Engineer: The target is the plasmid stabilization system protein ParE from Mucilaginibacter.

Target sequence: MIYEVIFRLKAEKDLEDIQDYYNKTLPILTDKFFLEFFGTMKFVEREPQLFQIRYQSIRIAPLYQFPYGIHYKEAKNKIIVYRVLHTKRYFK

Starting nanobody, numbered sequentially along the chain: QVQLVESGGGLVQPGGRLRLSCAASGFTSSIREVQWYRQSPGTERELVAAILWSGSSTDYGDSVKGRFTISRDNAKTTVYLEMNSLKPEDTATYYCSAWVRVKRYWGRGTQVTVSS

Computed backbone of the complex, before any changes:
Amino acid sequence: MIYEVIFRLKAEKDLEDIQDYYNKTLPILTDKFFLEFFGTMKFVEREPQLFQIRYQSIRIAPLYQFPYGIHYKEAKNKIIVYRVLHTKRYFK
Amino acid sequence: QVQLVESGGGLVQPGGRLRLSCAASGFTSSIREVQWYRQSPGTERELVAAILWSGSSTDYGDSVKGRFTISRDNAKTTVYLEMNSLKPEDTATYYCSAWVRVKRYWGRGTQVTVSS
Repeated sequence: MIYEVIFRLKAEKDLEDIQDYYNKTLPILTDKFFLEFFGTMKFVEREPQLFQIRYQSIRIAPLYQFPYGIHYKEAKNKIIVYRVLHTKRYFK
Repeated sequence: QVQLVESGGGLVQPGGRLRLSCAASGFTSSIREVQWYRQSPGTERELVAAILWSGSSTDYGDSVKGRFTISRDNAKTTVYLEMNSLKPEDTATYYCSAWVRVKRYWGRGTQVTVSS
């Protein structure tokens, strides 16, 4: 089924920062980013174990057109998104 | 808060057409994407169509591509699903869903029945 998804405050802030960055650079990229972001979230919310655990209990669902990954954990019937980080920041 | 209310479902013959509406109310300025999902008894909910709130991009499930069109009314916070060439396999409860910032909202659904 479809899992309930909860974003931590840091993940929400990550998305706001990404939106601001692309809006200043080239606004069409913001739309393309969120298109891929929500497309990836559709896999995460239906099959949370599809993506590999990368550290501790955190899985990373990568975006392919944008250098970002969705850092999340499955907890019972919920998915908790901790961060949405640039690939160079995964371990920071 | 956002509320999503679907309408426009009903009984239709194969080959027919229907137009579903999803009216969004509340803090709609924070909507990022709206989707249509469907579910028939004994199956999992499946994506039918999605539209970015800007209107700049759409996506469709393989089984409806070319027959269904998702669109948005710029003057109102309503998203439509135009369904053409309906088949018995399209019989399902159709749900509107929206991402509002980082929170997901669901409507209660509207029934579409395509009788053979």

Analyst: Every structure and outcome here is computed, and none comes from a binding measurement.

Engineer: The first trial is p.Leu52Ile in the binder's CDR2, where leucine rests against ParE's Asp31 and Leu35. What happens?

Analyst: The modelled interface improves, making this the current lead. Ile52 keeps both contacts and adds ParE's Phe34, although the binder's Ser57 loses Leu35. Branching nearer the backbone may suit this helix surface.

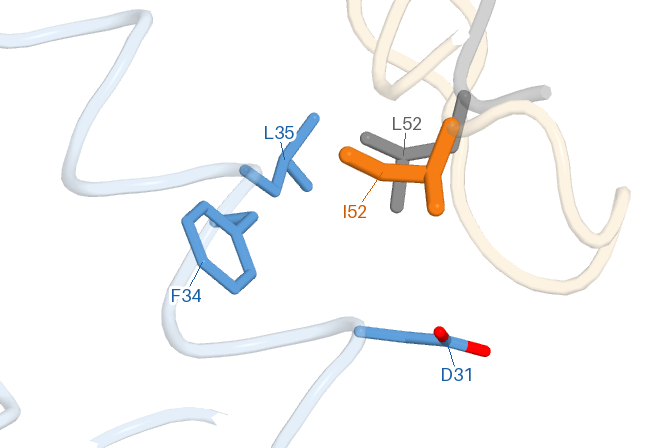
The p.Leu52Ile edit near Asp31, Phe34 and Leu35, with the old side chain gray, the new one orange and target residues blue. These views use one predicted model apiece and draw its polar contacts as dashes; the text counts only contacts that most of the models share.

Engineer: What about p.Ala50Glu with p.Ser54Ala in CDR2? Ala50 grazes the target's Lys42, and Ser54 hydrogen-bonds to its Asp31.

Analyst: The calculation strongly disfavors the pair and gives no reliable placement. Alanine lacks serine's hydroxyl, and glutamate may be hard to accommodate, but neither edit is isolated.

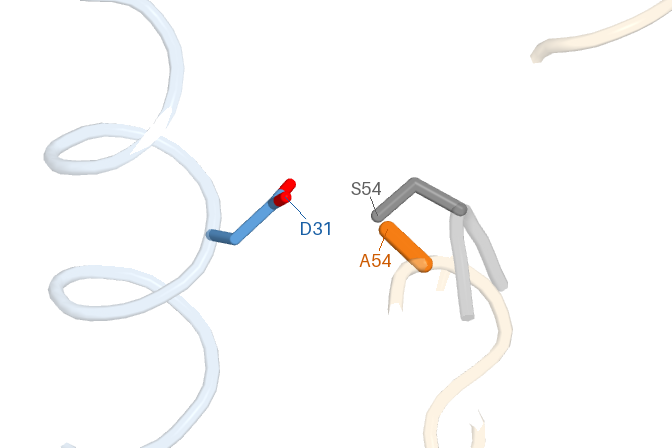
The p.Ser54Ala edit beside ParE's Asp31.

Engineer: In CDR3, Trp99 lies against ParE's Val5, Phe7 and Phe38, while Arg104 forms a salt bridge with its Glu45. How do p.Trp99Leu and p.Arg104His fare together?

Analyst: They are predicted to bind far worse, with the binding mode uncertain. Losing a broad aromatic surface, a dependable positive charge, or both could explain it.

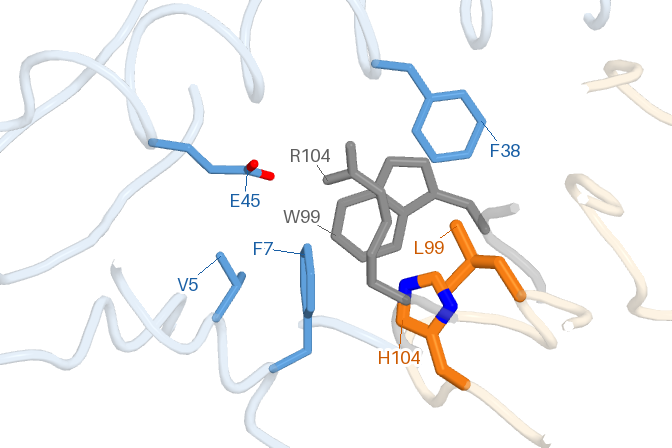
The p.Trp99Leu and p.Arg104His edits with ParE's Val5, Phe7, Phe38 and Glu45.

Engineer: Next are p.Leu47Asn and p.Ile52His. Framework Leu47 contacts the target's Lys42, and Ile52 its Asp31, Phe34 and Leu35.

Analyst: The modelled interface deteriorates sharply, leaving no trustworthy arrangement. Both side chains change shape and polarity, so the cause is unresolved.

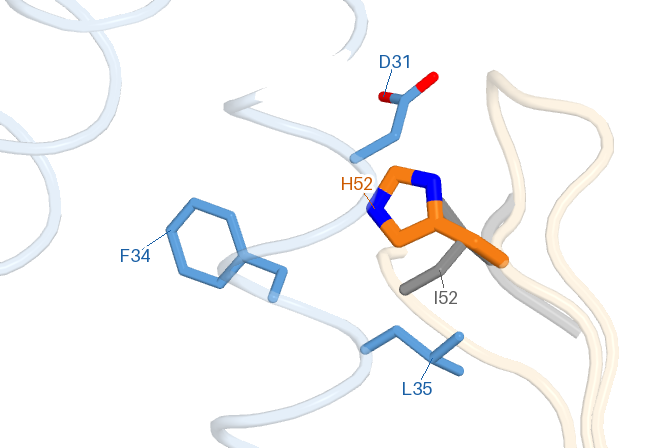
The p.Ile52His edit near ParE's Asp31, Phe34 and Leu35.

Engineer: And p.Ile52Asn with p.Val102Phe? Ile52 has those same partners, and CDR3's Val102 sits against ParE's Phe7 and Glu12.

Analyst: This is predicted to impair binding severely, and the docking is unreliable. Asparagine may offer too little nonpolar surface, or phenylalanine too much bulk.

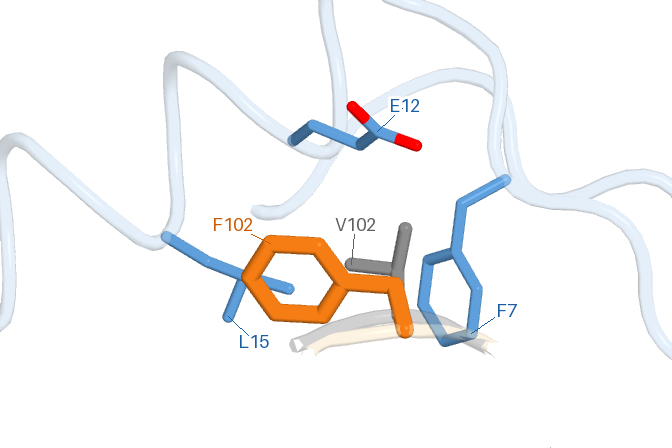
The p.Val102Phe edit near ParE's Phe7, Glu12 and Leu15.

Engineer: What does p.Arg104Glu do alone, replacing the arginine paired with the target's Glu45?

Analyst: It is heavily disfavored by the calculation, with no convincing complex. Reversing the charge probably turns attraction to Glu45 into repulsion.

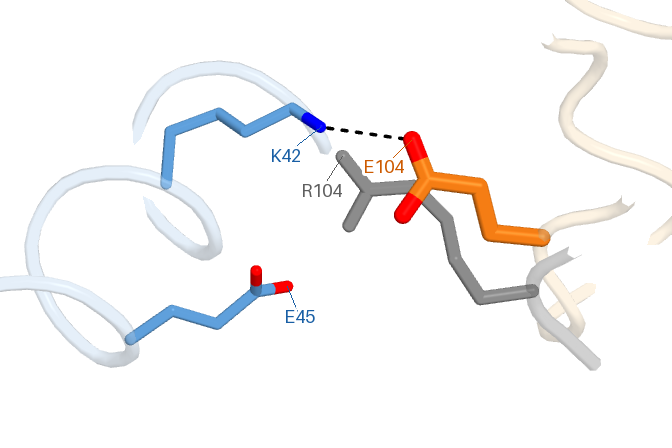
The p.Arg104Glu edit near ParE's Lys42 and Glu45.

Engineer: How about p.Ile52Tyr, where isoleucine touches ParE's Asp31, Phe34 and Leu35?

Analyst: Predicted binding is much worse, and the nanobody's position is uncertain. A large ring probably cannot fit here, which would also be consistent with the histidine trial.

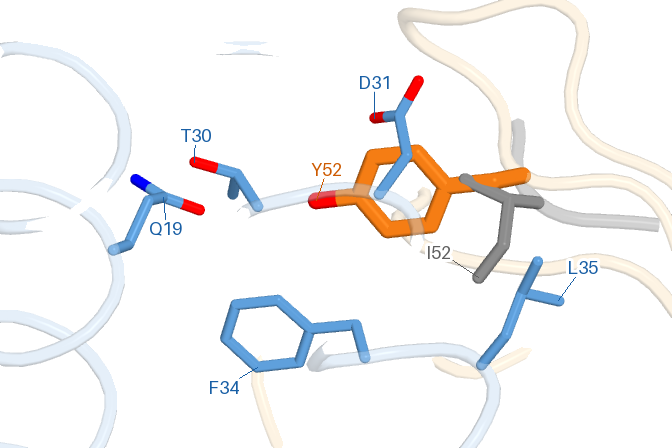
The p.Ile52Tyr edit among ParE's Gln19, Asp31, Phe34 and Leu35.

Engineer: Take p.Arg101Asn with p.Val102Arg in CDR3. Arg101 forms salt bridges with the target's Glu12 and Glu16, while Val102 meets its Phe7 and Glu12.

Analyst: The modelled interface deteriorates. Asn101 only brushes Glu12. Arg102 contacts Phe7, Leu9 and Glu12 and makes a backbone-to-backbone hydrogen bond with Phe7. Elsewhere, the binder's Arg32 pairs with Glu12, and its Arg45 leaves ParE's Ile2. The gains apparently fail to offset the losses.

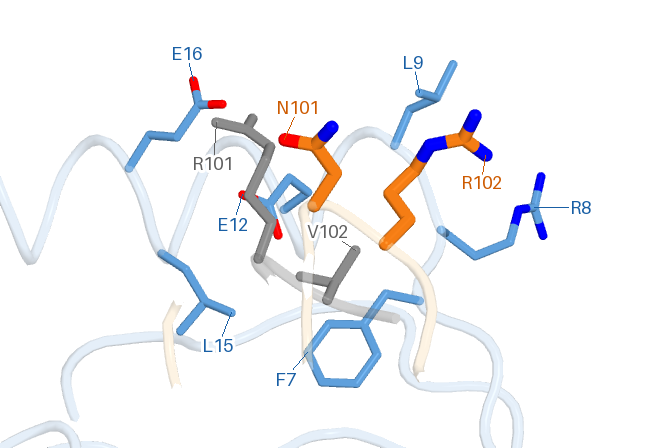
The p.Arg101Asn and p.Val102Arg edits near ParE's Phe7, Leu9, Glu12 and Glu16.

Engineer: Then come p.Ser54Asp and p.Arg101Tyr, replacing the serine bonded to ParE's Asp31 and the arginine bridging its Glu12 and Glu16.

Analyst: The calculation strongly disfavors them, yielding no dependable geometry. Aspartate could repel Asp31, and tyrosine cannot form salt bridges; either might contribute.

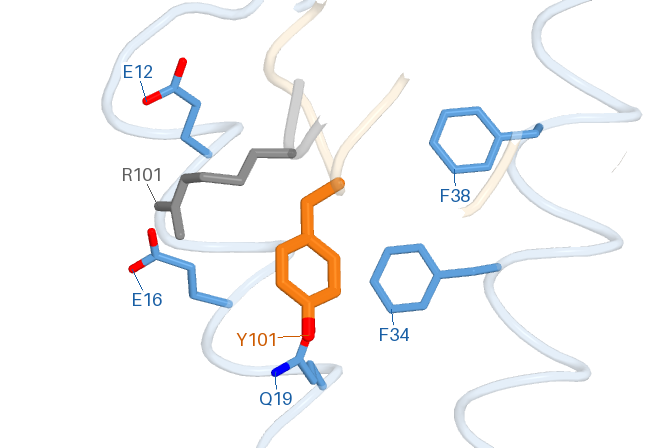
The p.Arg101Tyr edit near ParE's Glu12, Glu16 and Gln19.

Engineer: What of p.Ile52Leu with p.Val102Pro? Ile52 touches the target's Asp31, Phe34 and Leu35, and Val102 its Phe7 and Glu12.

Analyst: They are predicted to bind far worse, without a credible placement. The starting design accommodates Leu52, so proline is the likelier cause, perhaps by constraining the CDR3 backbone.

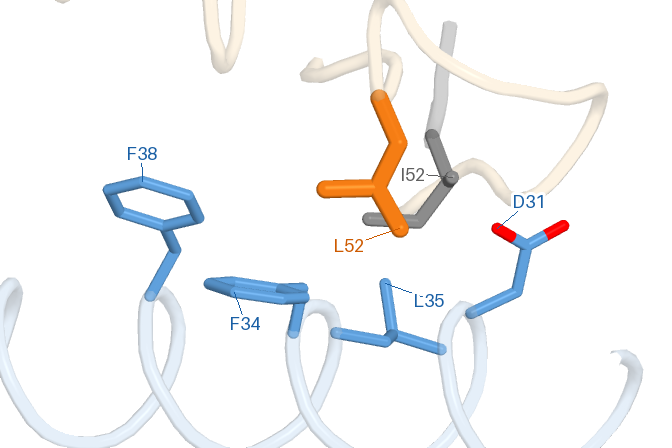
The p.Ile52Leu edit near ParE's Asp31, Phe34 and Leu35.

Engineer: Does p.Arg101Lys change anything, given arginine's salt bridges to ParE's Glu12 and Glu16?

Analyst: Predicted binding is essentially unchanged, and the current lead keeps arginine. Lys101 only skims Glu12 and Phe38, so those bridges seem dispensable, at least while the positive charge remains.

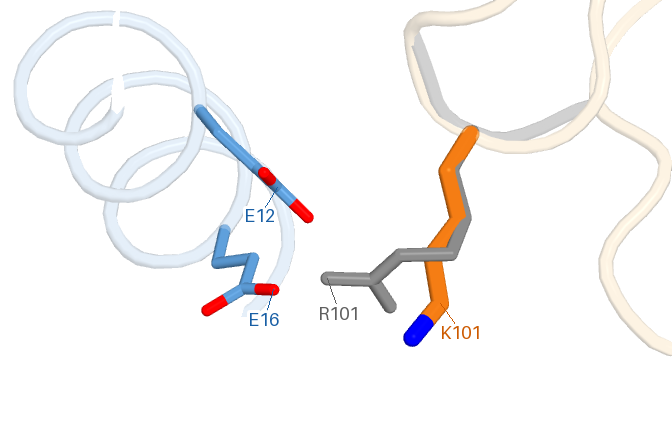
The p.Arg101Lys edit beside ParE's Glu12 and Glu16.

Engineer: Consider p.Ser54Gln with p.Val102Ile. Ser54 hydrogen-bonds to the target's Asp31, and Val102 contacts its Phe7 and Glu12.

Analyst: These are predicted to impair binding. Gln54 makes only marginal contact with Asp31, Ile102 keeps valine's partners, and the binder's Ser57 regains Leu35. The lost hydrogen bond or extra bulk might matter, but the contacts do not settle it.

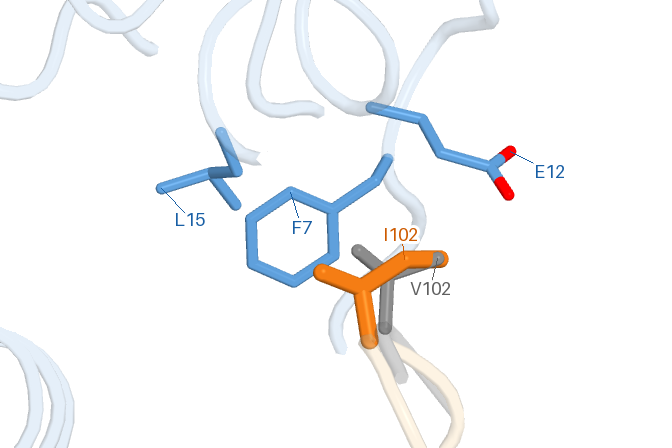
The p.Val102Ile edit near ParE's Phe7, Glu12 and Leu15.

Engineer: What about p.Arg32Trp with p.Ser54Arg? CDR1's Arg32 lies on ParE's Phe34 and Phe38, and Ser54 bonds to its Asp31.

Analyst: The pair is predicted to bind better and joins the current lead. Trp32 keeps both phenylalanines and adds Leu15, while Arg54 lightly touches Asn23 and Asp31. The binder's Ser57 gains Leu35, and its Arg101 settles against Glu16. Tryptophan plausibly suits this hydrophobic patch, though neither edit is isolated. The serine's hydrogen bond is evidently not essential.

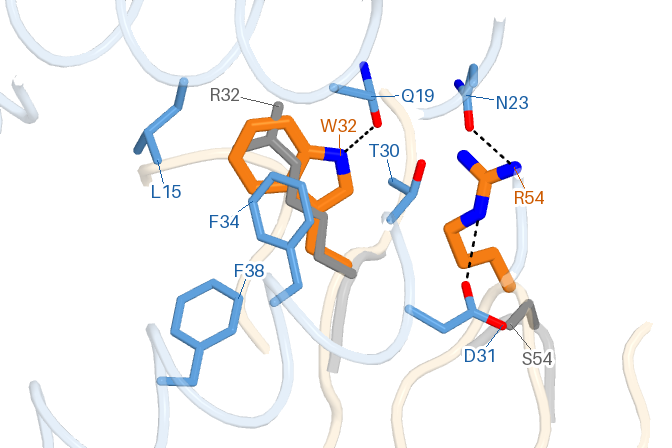
The p.Arg32Trp and p.Ser54Arg edits near ParE's Leu15, Asn23, Asp31, Phe34 and Phe38.

Engineer: Now p.Leu47Gln with p.Ile52Thr, where Leu47 meets the target's Lys42 and Ile52 its Asp31, Phe34 and Leu35?

Analyst: The calculation favors them, and both carry forward. Gln47 still contacts Lys42, and Thr52 keeps Asp31 and Leu35 but loses Phe34. The binder's Glu33 also loses its salt bridge with Lys42. These contacts do not explain the gain, although threonine preserves isoleucine's branching and is more polar beside Asp31.

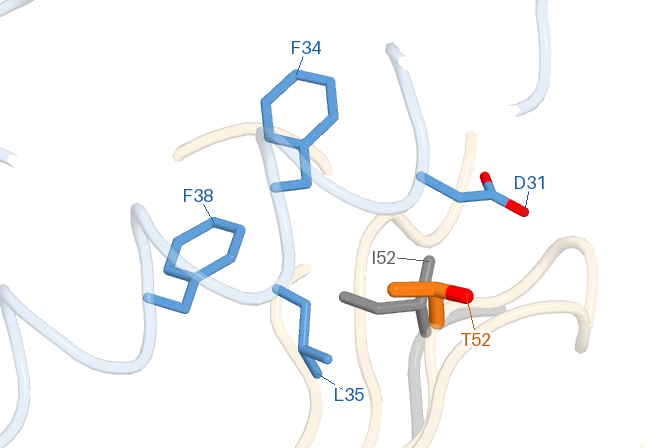
The p.Ile52Thr edit near ParE's Asp31, Phe34 and Leu35.

Engineer: How do p.Arg54Gly and p.Gly55Lys fare in CDR2? Arg54 now rests on ParE's Pro27 and Asp31, which Gly55 also grazes.

Analyst: The modelled interface improves, and both enter the current lead. Each hydrogen-bonds to Asp31 through its backbone, and Lys55 also lies against Ile28 and Asp31. The binder's Trp32 loses a hydrogen bond to Gln19, and its Asp59 leaves Leu35. Glycine may let the loop turn around the aspartate while lysine keeps a positive charge nearby.

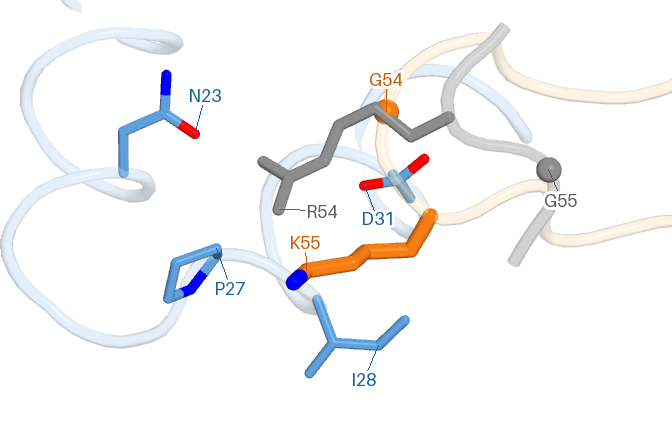
The p.Arg54Gly and p.Gly55Lys edits near ParE's Pro27, Ile28 and Asp31.

Engineer: And p.Trp99Leu alone, with tryptophan currently against the target's Phe7 and Phe38?

Analyst: It is predicted to impair binding greatly, leaving no reliable complex. Leucine is probably too small to span both rings, which could also account for its earlier result alongside p.Arg104His.

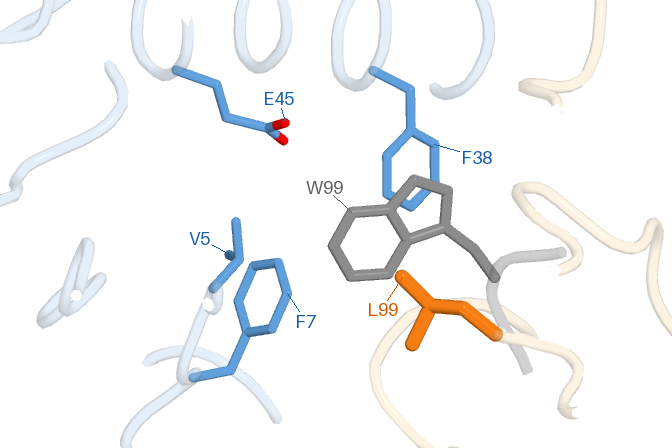
The p.Trp99Leu edit near ParE's Val5, Phe7 and Phe38.

Engineer: Which design comes out best overall?

Analyst: The one carrying p.Arg32Trp, p.Leu47Gln, p.Leu52Thr, p.Ser54Gly and p.Gly55Lys relative to the start. It is predicted to bind far better, with a confidently modelled interface.

Final sequence: QVQLVESGGGLVQPGGRLRLSCAASGFTSSIWEVQWYRQSPGTEREQVAAITWGKSSTDYGDSVKGRFTISRDNAKTTVYLEMNSLKPEDTATYYCSAWVRVKRYWGRGTQVTVSS

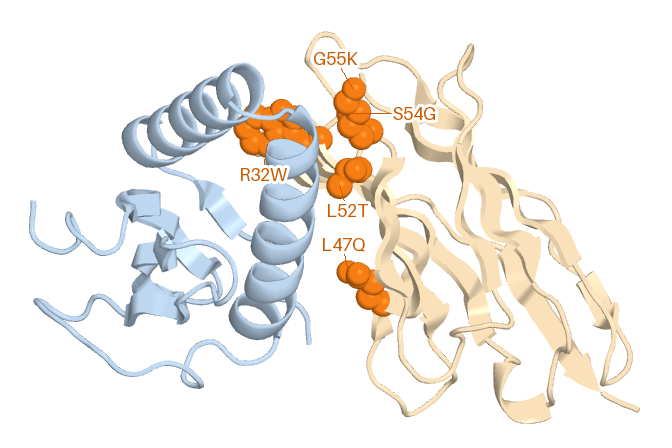
The final complex, with ParE pale blue, the nanobody pale orange and side chains that differ from the start as orange spheres.

Engineer: What does this target want from a binder?

Analyst: The predictions favor large aromatics on ParE's hydrophobic face: the binder's Trp99 against Phe7 and Phe38, and probably Trp32 against Leu15, Phe34 and Phe38. They favor positive charge facing its glutamates, with Arg104 at Glu45 and arginine or lysine at 101 near Glu12.

Around ParE's Asp31, they favor a compact, branched side chain at binder position 52, followed by the Gly54–Lys55 pair. In the final model, Thr52 and both those backbones hydrogen-bond to that aspartate. Valine remains the choice at 102, although its alternatives appear only in paired edits. In the framework, Arg45 and Trp106 cover ParE's Ile2, Glu44 pairs with its Arg46, and Gln47 meets its Lys42.

The predictions argue most clearly against leucine at binder position 99, glutamate at 104 and tyrosine at 52, and probably against proline at 102.